Client: The target is an HPt domain-containing protein from Vibrio.

Target sequence: MADLQYFQPARVADMVGEENVGEMLSGYLTSLGESLSQLQLYWQEGDVQHVRMTSHRMKSSARFIGADELAEVLQKIETDSLNEANNICAQTTQLSVVEQWCHELTREINHYLDSAS

Starting binder sequence: MSEKEEKKERAARIIAYLKKSEFFRDLLSDGNLKELLEKFIYLALDRFKSPEEIIKYFEKIIKK

Predicted structure:
């Protein structure tokens, strides 16, 4: 069984059918890479509002594919960004957690796609 | 009309309906996420019978 901690291909299959899971996961990977790049840029700029918006969108797409652990990390960033006293962009700890999850998720999805092809 | 054109019309109707929701309008404002969501909707049409069913399913999954 694929690693359920990273994502859930069965959830994707429920939405789009088993024959379309690969196409959707490939599209997700493209979106994820671009969203992570945006998140990193906004974080570097200290743009907390766009960090919040980007985290919100990444959370939603992660849930589409059942990447619920990544979604929880992003939810915390979104929530923390609402409180200016947190100044979340002053440190890179939470960003590094997101980066690690994105790298592991990408690796696991590519493994799944290679096995399913 | 062709099945592909009918499916495109159904998808467009669902997207227009989703844009009435502030939650989905926000998601649809980002170009890369917009393309992903549109692809999900297009492919999901064969598994749901109405826009309301698709909206309900997506809300159940992603509106937490």
């Amino acid at each position: 069984m694929a690693d359920l901690q990273y994502f859930q291909p069965a959830r994707v299959a429920d939405m789009v059918g088993e024959e379309n899971v690969g196409e959707m996961l490939s599209g997700y990977l493209t979106s994820l890479g671009e969203s992570l790049s945006q998140l990193q840029l906004y974080w570097q700029e200290g743009d907390v509002q766009h960090v919040r918006m980007t985290s919100h969108r990444m959370k939603s797409s992660a849930r589409f594919i059942g990447a619920d652990e990544l979604a929880e990390v992003l939810q915390k960033i979104e929530t923390d960004s609402l409180n200016e006293a947190n100044n979340i962009c002053a440190q890179t700890t939470q960003l590094s957690v997101v980066e690690q999850w994105c790298h592991e998720l990408t690796r696991e999805i590519n493994h799944y796609l290679d096995s399913a092809s | 009309m062709s099945e592909k054109e009918e499916k495109k019309e159904r998808a467009a109707r669902i997207i227009a309906y989703l844009k009435k929701s502030e939650f989905f309008r926000d998601l649809l404002s980002d170009g890369n996420l917009k393309e992903l969501l549109e692809k999900f909707i297009y492919l999901a049409l064969d598994r749901f019978k109405s826009p309301e069913e698709i909206i309900k399913y997506f809300e159940k999954i992603i509106k937490k």

Consultant: All structures and binding changes here are computational predictions, not measurements.

Client: How does Leu33Phe affect the binder's recognition of the target?

Consultant: Predicted recognition improves greatly, and this variant becomes the baseline. In the binder's third helix, Leu33 rests against target Arg57. Phenylalanine keeps that contact and also reaches target Ser60 and Phe64, so its broad ring probably covers this surface better. Nearby, binder Asp26 and Leu27 gain backbone hydrogen bonds to Arg57.

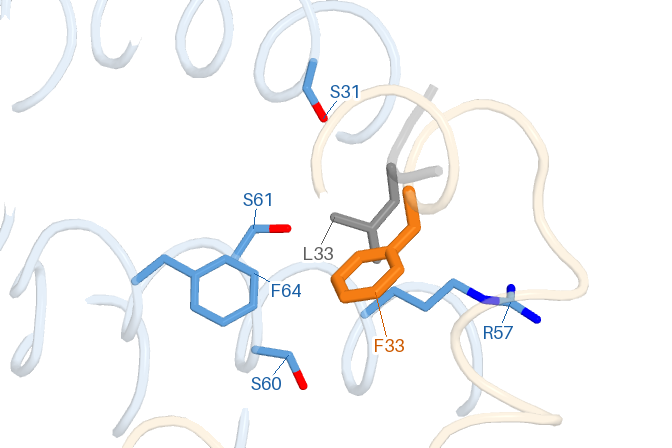
Leu33Phe, with the old side chain gray, the new one orange, and target residues including Arg57, Ser60 and Phe64 blue. Dashes in these pictures mark polar contacts in a single prediction; the text follows the consensus of the predictions, so the two can differ.

Client: Is binding increased, decreased or unchanged by Leu27Asp?

Consultant: Sharply decreased, in the model. Leu27, in the binder's second helix, lies against target His56 and Arg57. Aspartate still touches Arg57 and hydrogen-bonds to target His56 and Ser60, but the backbone bonds from binder positions 26 and 27 to Arg57 disappear. On this baseline, the new polar contacts apparently fail to compensate.

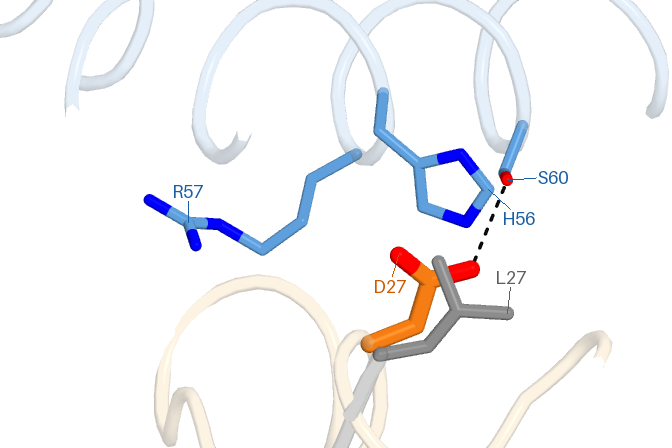
Leu27Asp beside target His56, Arg57 and Ser60.

Client: Phe33Met: good idea or bad idea for binding?

Consultant: Bad idea; predicted binding drops steeply, so Phe33 stays. Methionine touches target Arg57 and Ser61 but gives up Ser60 and Phe64, and the backbone bonds from binder Asp26 and Leu27 are lost. Since leucine also does worse here, the site seems to prefer an aromatic ring over hydrophobicity alone.

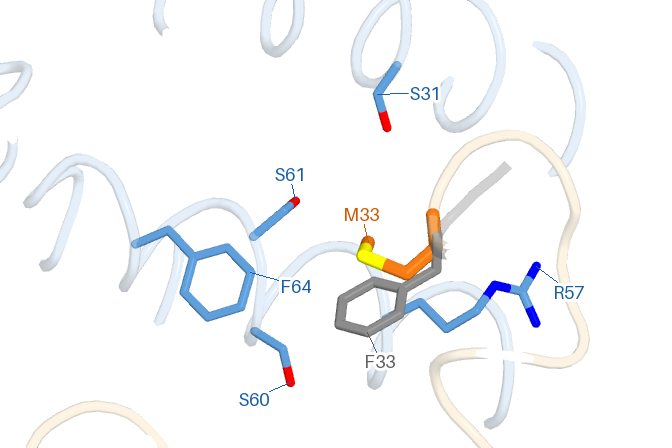
Phe33Met with target Arg57, Ser60, Ser61 and Phe64.

Client: Is Ala44Pro an upgrade over the baseline?

Consultant: No, it's a predicted downgrade. Ala44, in the binder's third helix, only grazes target Met15 and Val16. Proline presses against Met15, but the binder shifts on the target and its Leu27 loses target His56. Proline lacks the backbone hydrogen that a helix uses for bonding, so local distortion may contribute.

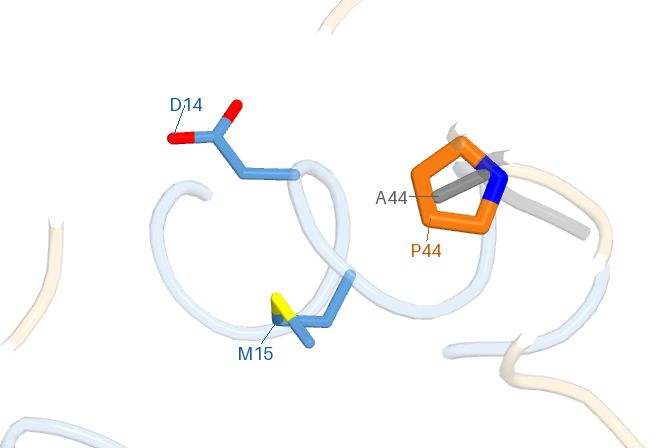
Ala44Pro near target Asp14 and Met15, with the old binder superimposed on the new pose.

Client: Your verdict on Ala44Lys: tighter, looser or the same?

Consultant: Much looser, by prediction, so alanine remains. Lysine contacts target Val16 and forms a salt bridge with target Glu19, yet the binder again moves, and its Asp26 and Leu27 lose their backbone bonds to target Arg57. The long side chain may not fit without disturbing the wider interface.

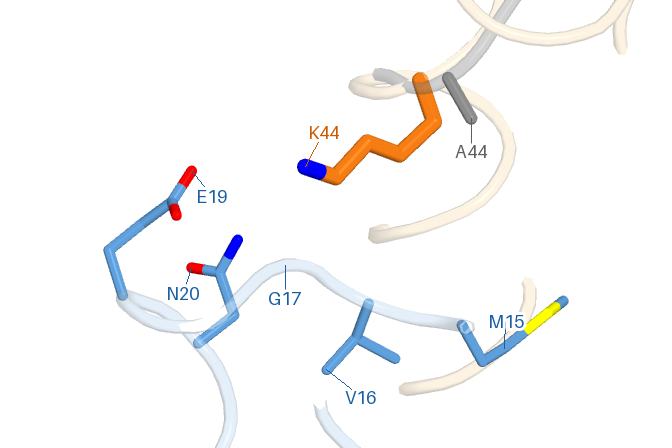
Ala44Lys near target Met15, Val16 and Glu19, with the old binder superimposed on the new pose.

Client: What does Leu37Met do to recognition?

Consultant: Modelled recognition improves, and the mutation joins the baseline. Both side chains meet target Phe64 from the binder's third helix. Binder Leu36 gains a contact with target Gly27, while binder Phe33 loses Phe64. Flexible methionine may settle against the ring more comfortably, though the contacts don't clearly explain the gain.

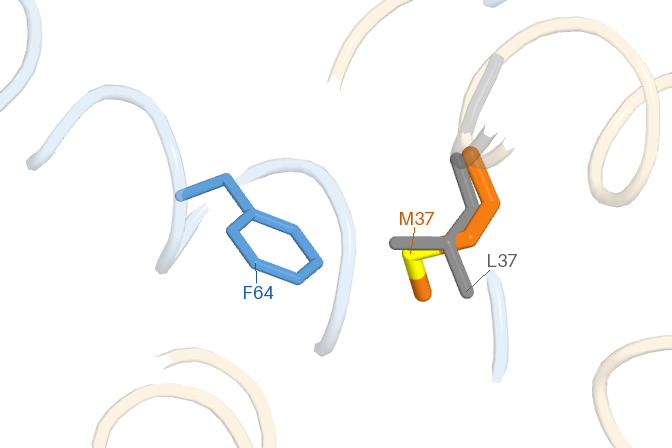
Leu37Met beside target Phe64.

Client: How would you classify the effect of Ala44Ser on binding?

Consultant: Predicted binding is decreased. Where alanine brushes the target, serine hydrogen-bonds to the backbone of target Met15. That bond may not repay the cost of taking a hydroxyl out of water, and serine favors helices less. Small, nonpolar Ala44 is kept.

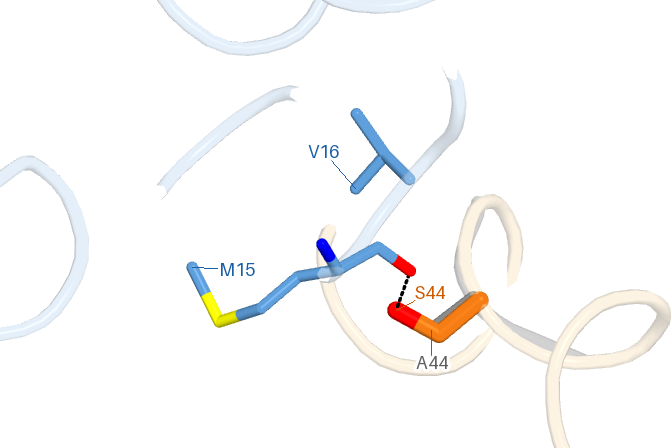
Ala44Ser with target Met15 and Val16.

Client: Is Leu36Phe a good idea or a bad one?

Consultant: A bad one; computed affinity falls a long way. Leu36, in the binder's third helix, sits against target Gly27, Tyr28 and Ser31. Phenylalanine leaves Gly27 and adds target Met24, Ser61 and Phe64. Touching more does not mean fitting better, and the ring may crowd this site. The baseline stands.

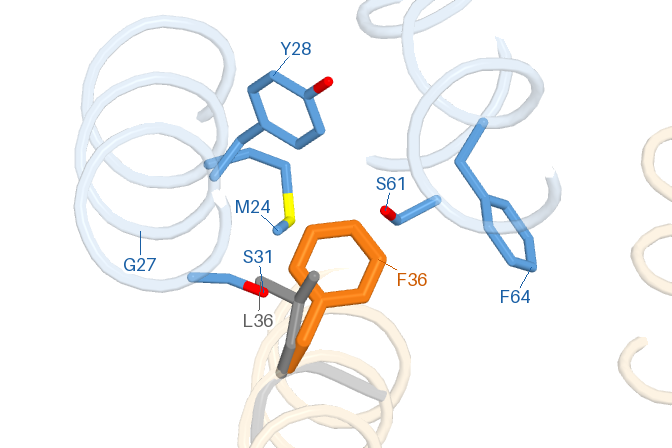
Leu36Phe among target Met24, Gly27, Tyr28, Ser31, Ser61 and Phe64.

Client: Would Lys39Leu be an upgrade?

Consultant: Yes, a predicted upgrade, and it is carried forward. Lys39, in the binder's third helix, forms a salt bridge with target Glu23 and touches target Gly27. Leucine hardly reaches either, so the contacts don't account for the gain. Possibly the salt bridge is worth little near water, and leucine supports the helix better.

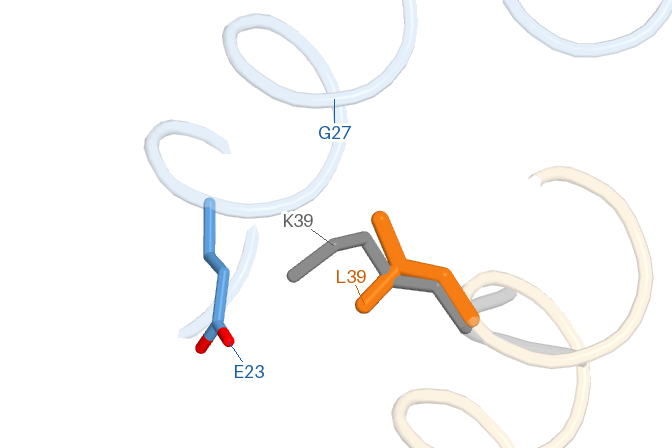
Lys39Leu near target Glu23 and Gly27.

Client: Tighter, looser or the same with Phe40Leu?

Consultant: Looser, the model says, so Phe40 stays. From the binder's third helix, its ring meets target Met24 and Phe64. Leucine keeps both and adds target Met15, while binder Leu36 loses target Gly27. The smaller side chain probably fills this hydrophobic patch less snugly.

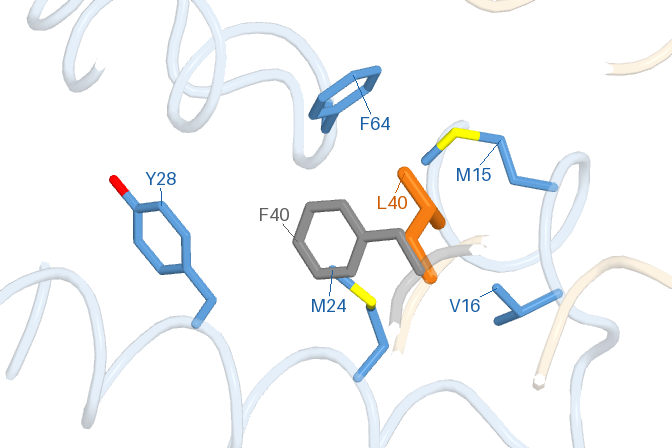
Phe40Leu with target Met15, Met24, Tyr28 and Phe64.

Client: Could you explain how Leu27Phe affects recognition?

Consultant: Predicted recognition suffers badly, and the mutation is dropped. Binder Leu27 contacts target His56 and makes a backbone hydrogen bond to target Arg57. Phenylalanine loses both interactions and leans on Arg57 and target Ser60 instead, suggesting that the ring is too bulky for leucine's place.

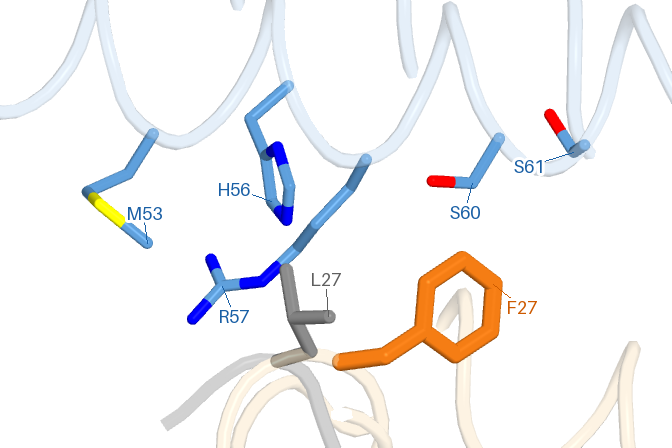
Leu27Phe beside target Met53, His56, Arg57 and Ser60.

Client: Does Lys64Gln leave binding increased, decreased or unchanged?

Consultant: Essentially unchanged in the prediction, so the baseline keeps lysine. At the binder's C-terminal tip, Lys64 touches target Arg63 and hydrogen-bonds to it through the backbone. Glutamine only skims target Lys59, Arg63 and Gln75. Chain ends are often mobile, which may be why these contacts matter little.

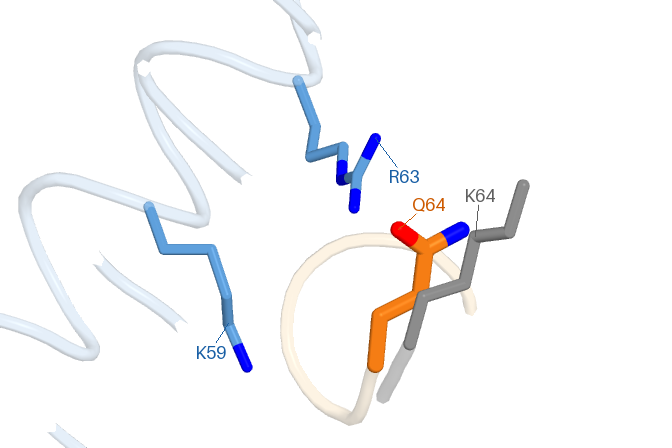
Lys64Gln near target Lys59 and Arg63.

Client: Leu27Asp on the present baseline: good idea or bad?

Consultant: Neither, really. Predicted binding holds steady, and Leu27 stays. Aspartate trades leucine's packing against target His56 for a hydrogen bond, and now forms a salt bridge with target Arg57. That bridge, absent from Asp27 in the earlier variant, may offset the loss of leucine. The binder now carries Met37 and Leu39, and the same mutation can fare differently in a new background.

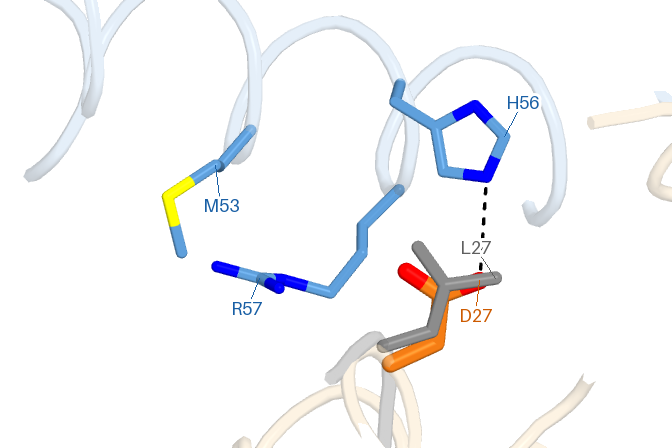
Leu27Asp with target Met53, His56 and Arg57.

Client: Does Arg47Asp upgrade the baseline?

Consultant: No, it is modelled as a downgrade. Arg47, in the binder's third helix, lies along target Met15, Val16 and Gly17 and hydrogen-bonds to the backbone of target Asp14. Aspartate retains only Val16 and Gly17. It is probably too short, and its negative charge may be unwelcome near Asp14.

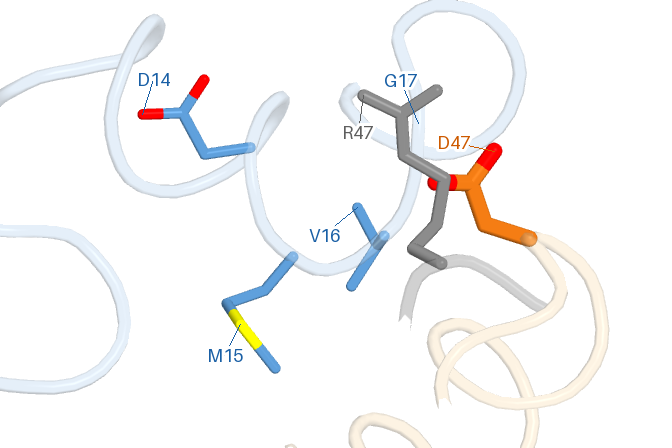
Arg47Asp near target Asp14, Met15, Val16 and Gly17, with the old binder superimposed on the new pose.

Client: What is the verdict on Leu36Glu: tighter, looser or the same?

Consultant: Tighter, as computed, making this variant the baseline. Glutamate gives up leucine's contacts with target Gly27 and Tyr28 but hydrogen-bonds to target Ser31 and Ser61, while binder Phe40 picks up Tyr28. Serine hydroxyls are good partners for a carboxylate, which may explain why glutamate helps where phenylalanine's bulk hurts.

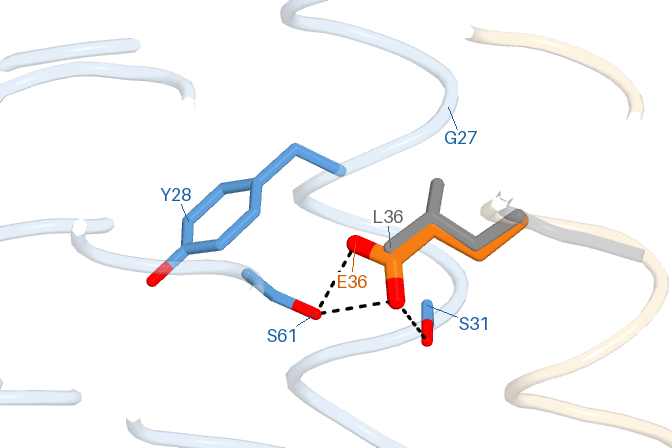
Leu36Glu among target Gly27, Tyr28, Ser31 and Ser61.

Client: How does recognition respond to Tyr57Lys?

Consultant: It is predicted to suffer greatly, so Tyr57 is retained. From the binder's fourth helix, tyrosine contacts target Met15 and Phe64. Lysine keeps only Met15, and binder Asn32 loses its hydrogen bond to target Ser35. A flexible, charged chain is probably a poor substitute for a ring on this nonpolar surface.

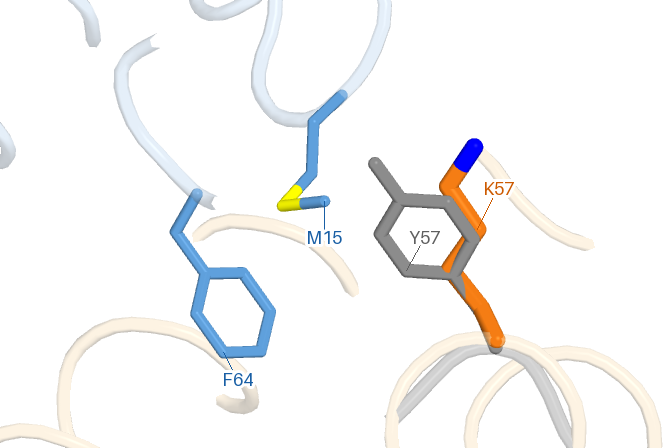
Tyr57Lys beside target Met15 and Phe64.

Client: Which design comes out best overall?

Consultant: The one carrying Leu33Phe+Leu36Glu+Leu37Met+Lys39Leu. Its predicted binding is far better than the starting binder's, and its interface is modelled with confidence.

Final binder sequence: MSEKEEKKERAARIIAYLKKSEFFRDLLSDGNFKEEMELFIYLALDRFKSPEEIIKYFEKIIKK

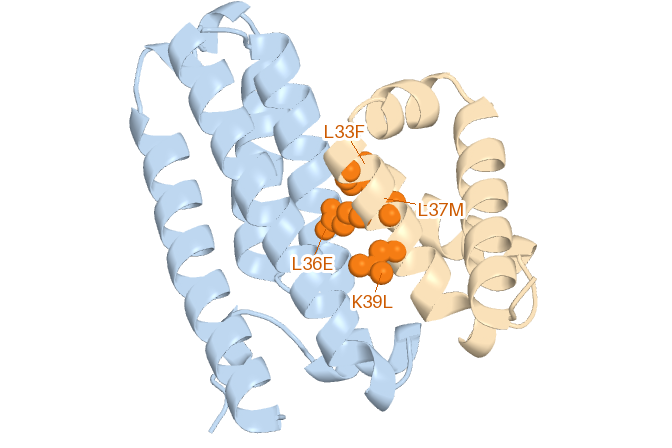
The whole final complex, with the target pale blue, the binder pale orange and the side chains that differ from the start as orange spheres.

Client: So what does this target want from a binder?

Consultant: The predictions favor hydrophobic cover for target Met15, Met24, Tyr28 and Phe64, supplied by aromatic rings at binder positions 40 and 57 and methionine at 37. They also favor a ring at binder position 33 against target Arg57 and Ser60, glutamate at 36 to bond with target Ser31 and Ser61, and a long arginine at 47 along target Met15 to Gly17. Elsewhere on the binder, leucine beats lysine at 39 and alanine does best at 44. Leucine suits 27, beside target His56, with aspartate matching it in only one background.

The predictions argue against bulky rings at binder positions 27 and 36, against removing the rings at 33, 40 and 57, against aspartate at 47, and against proline, lysine or serine at 44, even where these add a hydrogen bond or salt bridge.